The target is the broad specificity phosphatase PhoE from Flavobacterium sp. 5.

Target sequence: MPDLKKLIIKTNKMNKFFILFFLCLVYAYPQSKQGEISQSKHANSAVKSKTTTFILIRHAEKESNGDNPNLSGDGISRAEELRHVLNTVPISAIYSTPYNRTRQTVQSLAFERGIPITEYAAKNPAKQLIDEVLASYIGKTVVIVGHSNTVPEIIKTLTNGFNKITISESQYDNMFIITCQDKLDPIFMQLKYGKSTQ

Starting nanobody (VHH), numbered sequentially along the chain: QVQLVESGGGLVQPGGRLRLSCAASGFTLRFGLLQWYRQSPGTERELVAAIFDIYGLADYGDSVKGRFTISRDNAKTTVYLEMNSLKPEDTATYYCSATAKKDRYWGRGTQVTVSS

Co-folded model of the target and the binder:
């Protein structure tokens, strides 16, 4: 009966899998039953995958002037609402594009949690950003602040095209939560937070 | 090996000023987060000020806003804390912290005492 243990081991980010046909199975420990067992079983303790949660938001309201404007008063209030809404969420990382409006949207949250605001590029960000998060923060929760054009693309990439959303230039109150687990379809939720916007 | 060394602490009267420095040595890492914490005996460590990126975005604890200023010198890999209008309740050991990716580093601390 060595195979169940080997399956877990071979690889490594710790063993993936095999093959085996492998096996697949699980803390656990499965079970099972029925008629199953032997053949394939084996399978199969099904390997439990870790769940990674992406919280995506557009930057809050900004001043109308300048090349890289700061948040407006309404934007500052929304950034405080963001911190409050997430105050019990165990956040492991915060990612922002290198603009005042995006960085300032997560400023209060970052201060409260004592974690950095990690830069990611605004141009064609989706695959590289997602790969970095999954390499560094699998099984954790991350916050990503972006723009009305880039947040939908990140969501589309995370959900394999299943969720195609649009954010208008007047909408600042959306919070998107995408939960990913290896080999399962992502779970998508859209929430509203703070003062309502159109 | 990364080392953070604070300096500039001391005894000062209420209303006075101090400038703390934190020099990094033994590495070439690029820090995404630079912080000052403080701790009085019998209390938990309190976040005082932070710079979140290389562009200088900073924030402060409510008890020090308007009186303290955090800054960084990227060329010298040094972080500073300018402390003005000091109060007796600012008396604490002040610690520098720097985070690169997932790794957080701490200094040994420098004592600030505000006493009339």

All structures and outcomes described here are computed predictions, and none has been checked by measurement.

The first candidate carries the replacement R104L in the binder's CDR3, and its predicted affinity is lower than that of the starting design. Arginine here donates a hydrogen bond to the backbone of target G114. The leucine side chain has no donor and finds no lasting contact, so the lost bond probably explains the decline. The starting design remains the incumbent, the best design so far and the basis for the next candidate.

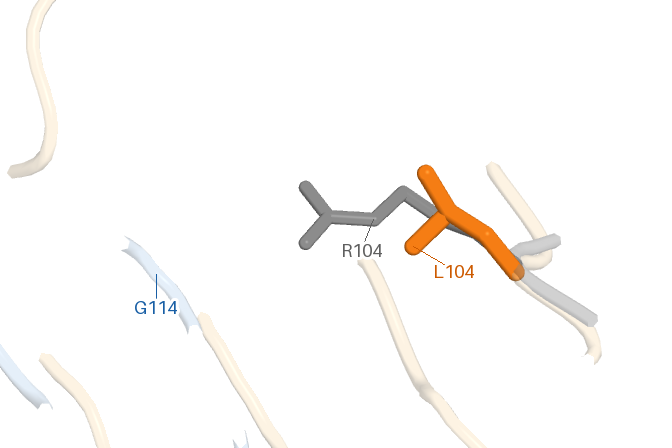
R104L near target G114, with the old side chain in gray, the new one in orange and the target in blue. The close-ups each come from a single predicted structure, whose polar contacts are dashed; the discussion ignores those that don't recur across predictions.

With D59Y in CDR2, the candidate ranks far worse. Binder D59 hydrogen-bonds to target Q107 and lies against both Q107 and F111, two helix residues. The tyrosine variant cannot be placed reliably on the target, which suggests that a large ring is a poor substitute for the compact polar side chain.

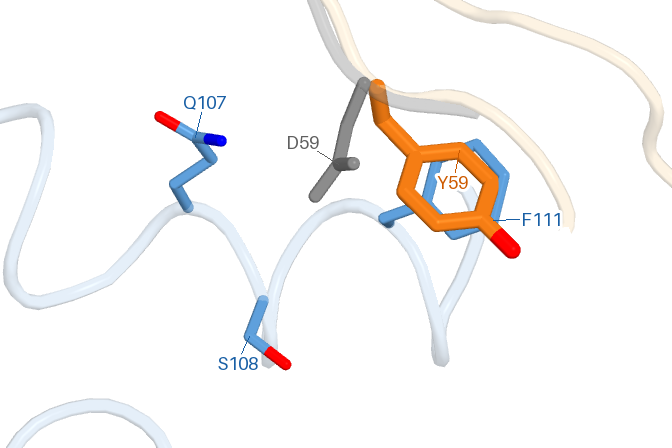
D59Y, overlaid on the incumbent's pose, with target Q107, S108 and F111.

D53Y+L57Q, both in CDR2, is predicted to weaken binding greatly. In the incumbent, D53 forms a salt bridge with target R103, while L57 rests against target R103 and Q107. The pair removes a negative charge and makes a hydrophobic contact polar, and the binding mode becomes uncertain. Either change could be responsible.

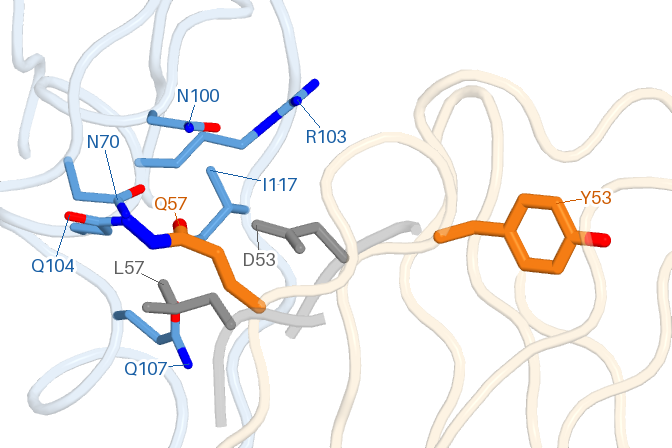
D53Y+L57Q with nearby target residues, including R103, Q104 and Q107.

The CDR2 replacement A58Y makes the modelled interaction much weaker. Binder A58 only grazes target Q107, yet the variant has no dependable pose. So marginal a contact does not explain the loss, although a bulky side chain might disturb its contact-making neighbors, L57 and D59.

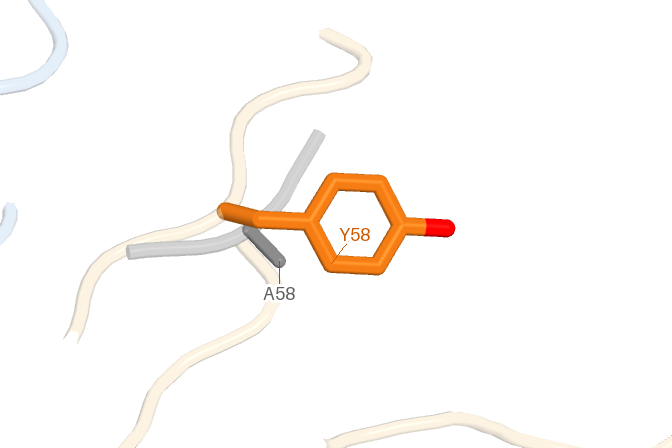
A58Y, overlaid on the incumbent's pose, with no target residue close enough to draw.

D53M+A58I is far inferior by the score. Uncharged methionine cannot maintain the salt bridge to target R103, and isoleucine adds a branched side chain where alanine scarcely reaches target Q107. No well-defined complex emerges, and the effects of the two replacements cannot be separated.

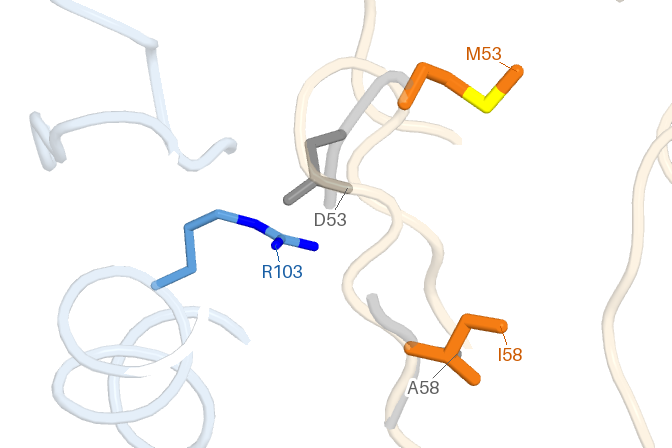
D53M+A58I, overlaid on the incumbent's pose, with target R103.

For L57Q+D59S, predicted affinity is much lower. Both original binder residues lie against target Q107, with L57 also reaching R103 and D59 reaching F111. Glutamine and serine can form hydrogen bonds in principle, but the model finds no convincing arrangement for this variant. Reduced hydrophobic packing and the missing carboxylate are both plausible causes.

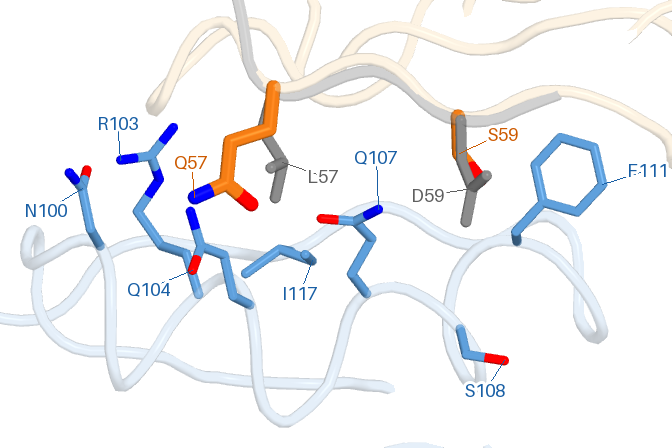
L57Q+D59S, overlaid on the incumbent's pose, with target residues including R103, Q107 and F111.

Y55N, another CDR2 replacement, ranks far worse than the incumbent. The tyrosine packs against target P98 and R103 and hydrogen-bonds to target E119. Asparagine remains polar but has neither the ring's broad surface nor its reach, which may be why the pose is no longer well determined.

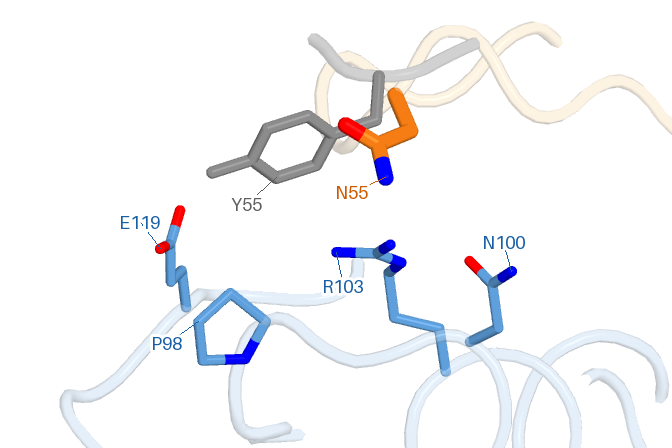
Y55N with target P98, N100, R103 and E119.

The candidate with D53L+L57F has a much weaker modelled interaction. It gives up the salt bridge to target R103 and enlarges the side chain that lies along target R103 and Q107, and its placement is unreliable. Every candidate lacking binder D53 has fared poorly, consistent with a need for that charge, but each also carries a second replacement.

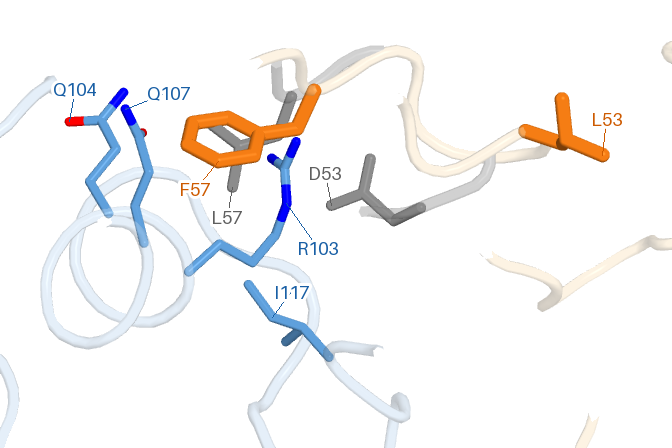
D53L+L57F, overlaid on the incumbent's pose, with target R103, Q104, Q107 and I117.

R30N+G32N, in CDR1, is predicted to strengthen binding. Binder position 30 has no persistent target contact with either residue. At position 32, glycine only brushes target P116, whereas asparagine supplies a side chain that packs against the proline ring. That added contact is a plausible source of the gain, though neither replacement is tested alone. Both are carried forward in the new incumbent.

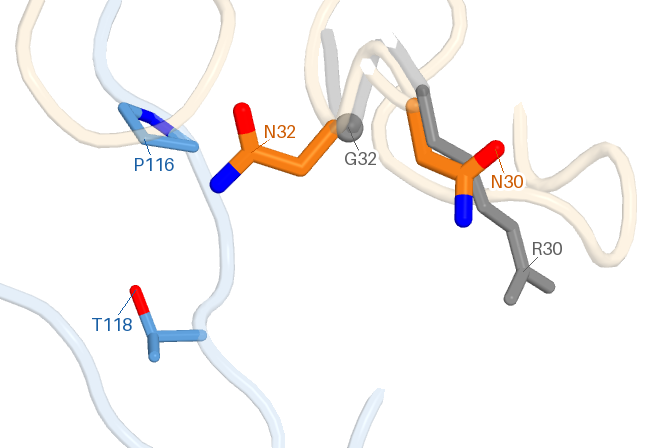
R30N+G32N with target P116 and T118, the earlier binder overlaid on the candidate's pose.

L33Y+R104L gives a far lower predicted affinity than this incumbent. In CDR1, L33 sits against target I115 and P116, a nonpolar stretch of loop, while binder R104 bonds to the adjacent backbone of G114. The variant has no trustworthy pose. R104L alone was less damaging in the starting design, so the larger tyrosine probably adds to the loss.

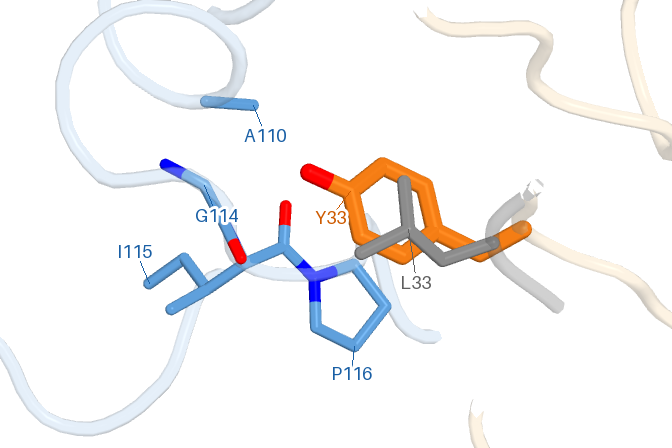
L33Y+R104L, shown at position 33 and overlaid on the incumbent's pose, with target A110, G114, I115 and P116.

By the score, L57V is far inferior. The shorter valine loses leucine's contact with target R103 and only skims Q107, and the binder shifts. Binder Y55 loses its hydrogen bond to target E119, and binder D59 loses both its bond and its packing with Q107. A contact gained between binder T99 and target P116 does not compensate. Leucine's length appears to help hold the surrounding CDR2 contacts in place.

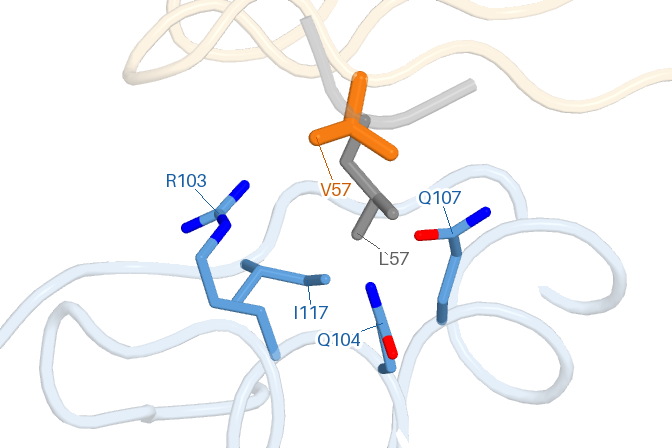
L57V with target R103, Q104, Q107 and I117.

With N32K+A58I, the modelled interaction gets much weaker. Lysine packs against target P116 as asparagine did, isoleucine remains at the fringe of target Q107, and binder T99 gains a contact with P116. These contacts do not account for the outcome. All candidates that enlarge A58 rank far worse, which casts suspicion on that position without clearing the lysine.

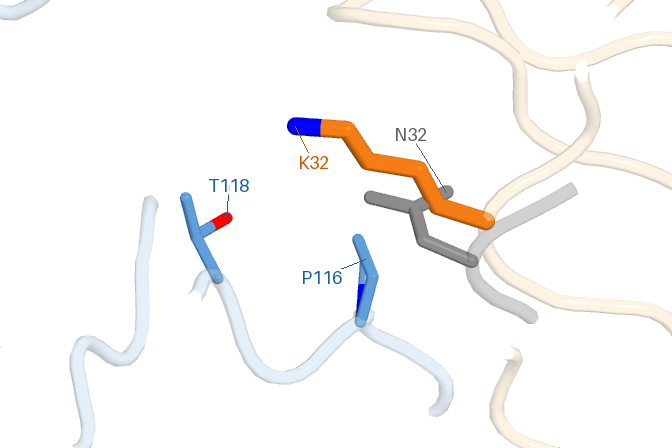
N32K+A58I, shown at position 32, with target P116 and T118.

L33I ranks far worse. Isoleucine matches leucine in size and is similarly hydrophobic, but it branches closer to the backbone, and the variant cannot be positioned with confidence. Packing against target I115 and P116 therefore seems to depend on side-chain shape as well as nonpolar character.

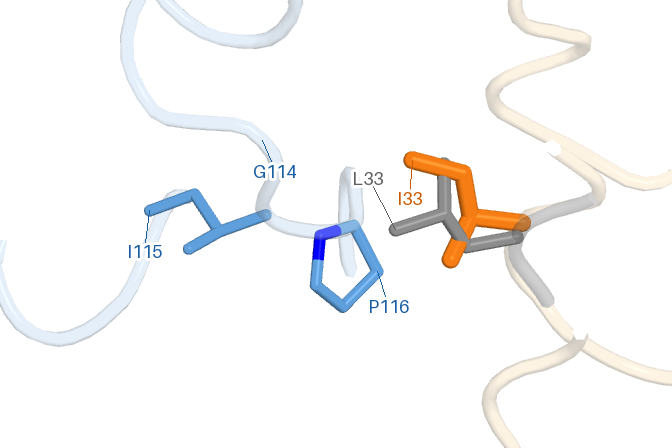
L33I, overlaid on the incumbent's pose, with target G114, I115 and P116.

Predicted affinity is lower for Y55F+D59A. Without the hydroxyl, binder F55 loses the hydrogen bond to target E119, leaves P98 and keeps only a faint contact with R103. Binder A59 still packs against target Q107 and F111 but cannot hydrogen-bond to Q107. The loss is smaller than with Y55N or D59Y, perhaps because a ring at 55 and a small residue at 59 still fit. The cost cannot be divided between the two replacements.

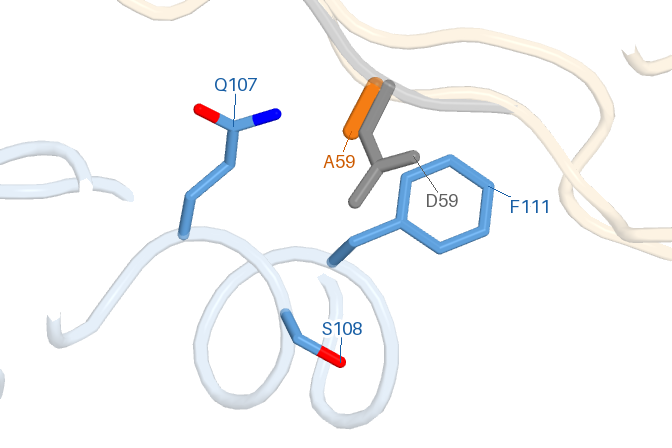
Y55F+D59A, shown at position 59, with target Q107, S108 and F111.

F52L, in CDR2, makes the modelled interaction much stronger. Leucine retains all of phenylalanine's packing partners on the target: Q107, A110, F111 and I117. Its backbone also forms a hydrogen bond with the backbone of I117, and binder L33 gains a contact with target G114. The smaller side chain probably lets the binder settle closer to the target loop while still covering the hydrophobic patch. This candidate becomes the incumbent, carrying R30N+G32N+F52L.

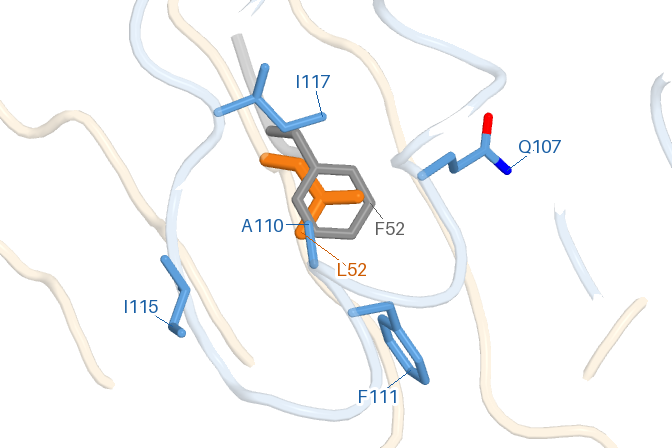
F52L with target Q107, A110, F111, I115 and I117.

On that background, L57F is predicted to weaken binding. The ring keeps the contacts with target R103 and Q107 and adds Q104 and I117. Elsewhere, however, binder L33 loses target I115, binder L52 loses Q107, and binder Y55 loses P98. The extra bulk seems to gain local contact at the expense of the wider fit.

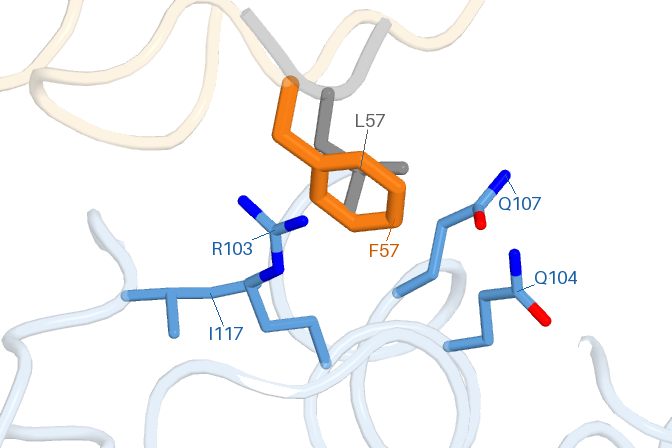
L57F with target R103, Q104, Q107 and I117.

D59I is far inferior to the incumbent by the score. Isoleucine cannot reproduce aspartate's hydrogen bond to target Q107, and no reliable pose is found despite the hydrophobic target F111 nearby. Since alanine retains the packing here, the difficulty probably involves isoleucine's branched bulk as well as the missing bond.

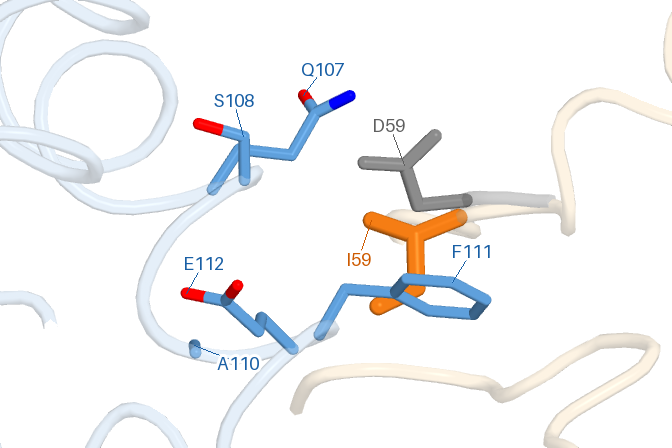
D59I, overlaid on the incumbent's pose, with target residues including Q107, S108 and F111.

The best design overall carries R30N+G32N+F52L. It ranks far better than the starting design, and its interface is predicted with confidence.

Final sequence: QVQLVESGGGLVQPGGRLRLSCAASGFTLNFNLLQWYRQSPGTERELVAAILDIYGLADYGDSVKGRFTISRDNAKTTVYLEMNSLKPEDTATYYCSATAKKDRYWGRGTQVTVSS

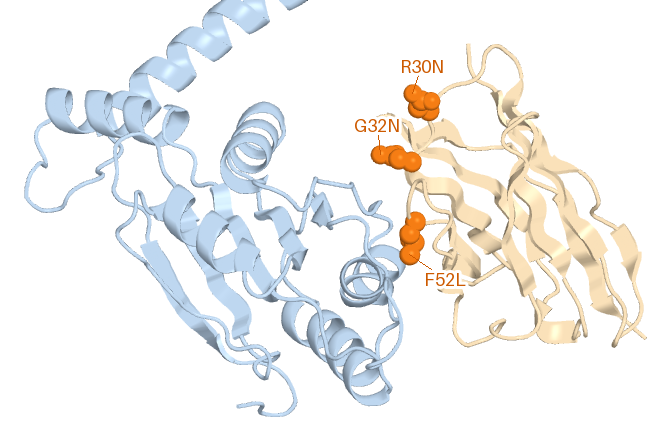
The final complex, with the target in pale blue, the binder in pale orange and the side chains that differ from the start as orange spheres.

Against this target, the predictions favor closely fitted nonpolar side chains surrounded by specific polar contacts, mostly from CDR2. Leucine at binder position 52 covers target Q107, A110, F111 and I117 and pairs with the I117 backbone, while binder L47 and A50, neither varied, also meet F111. Leucine is likewise preferred at 33, against target G114 to P116, and at 57, against target R103 and Q107. Asparagine at 32, introduced together with N30, adds packing on target P116.

The favored polar contacts are binder D53 with target R103, Y55 with target E119, D59 with target Q107, and R104 with the target G114 backbone, although D53 is never changed alone. Binder K102, also unvaried, bonds to the backbone of target S136 and rests against Y137. The predictions argue against removing these polar groups, enlarging A58, placing bulky residues at 59, or exchanging L33 and L57 for β-branched or aromatic residues.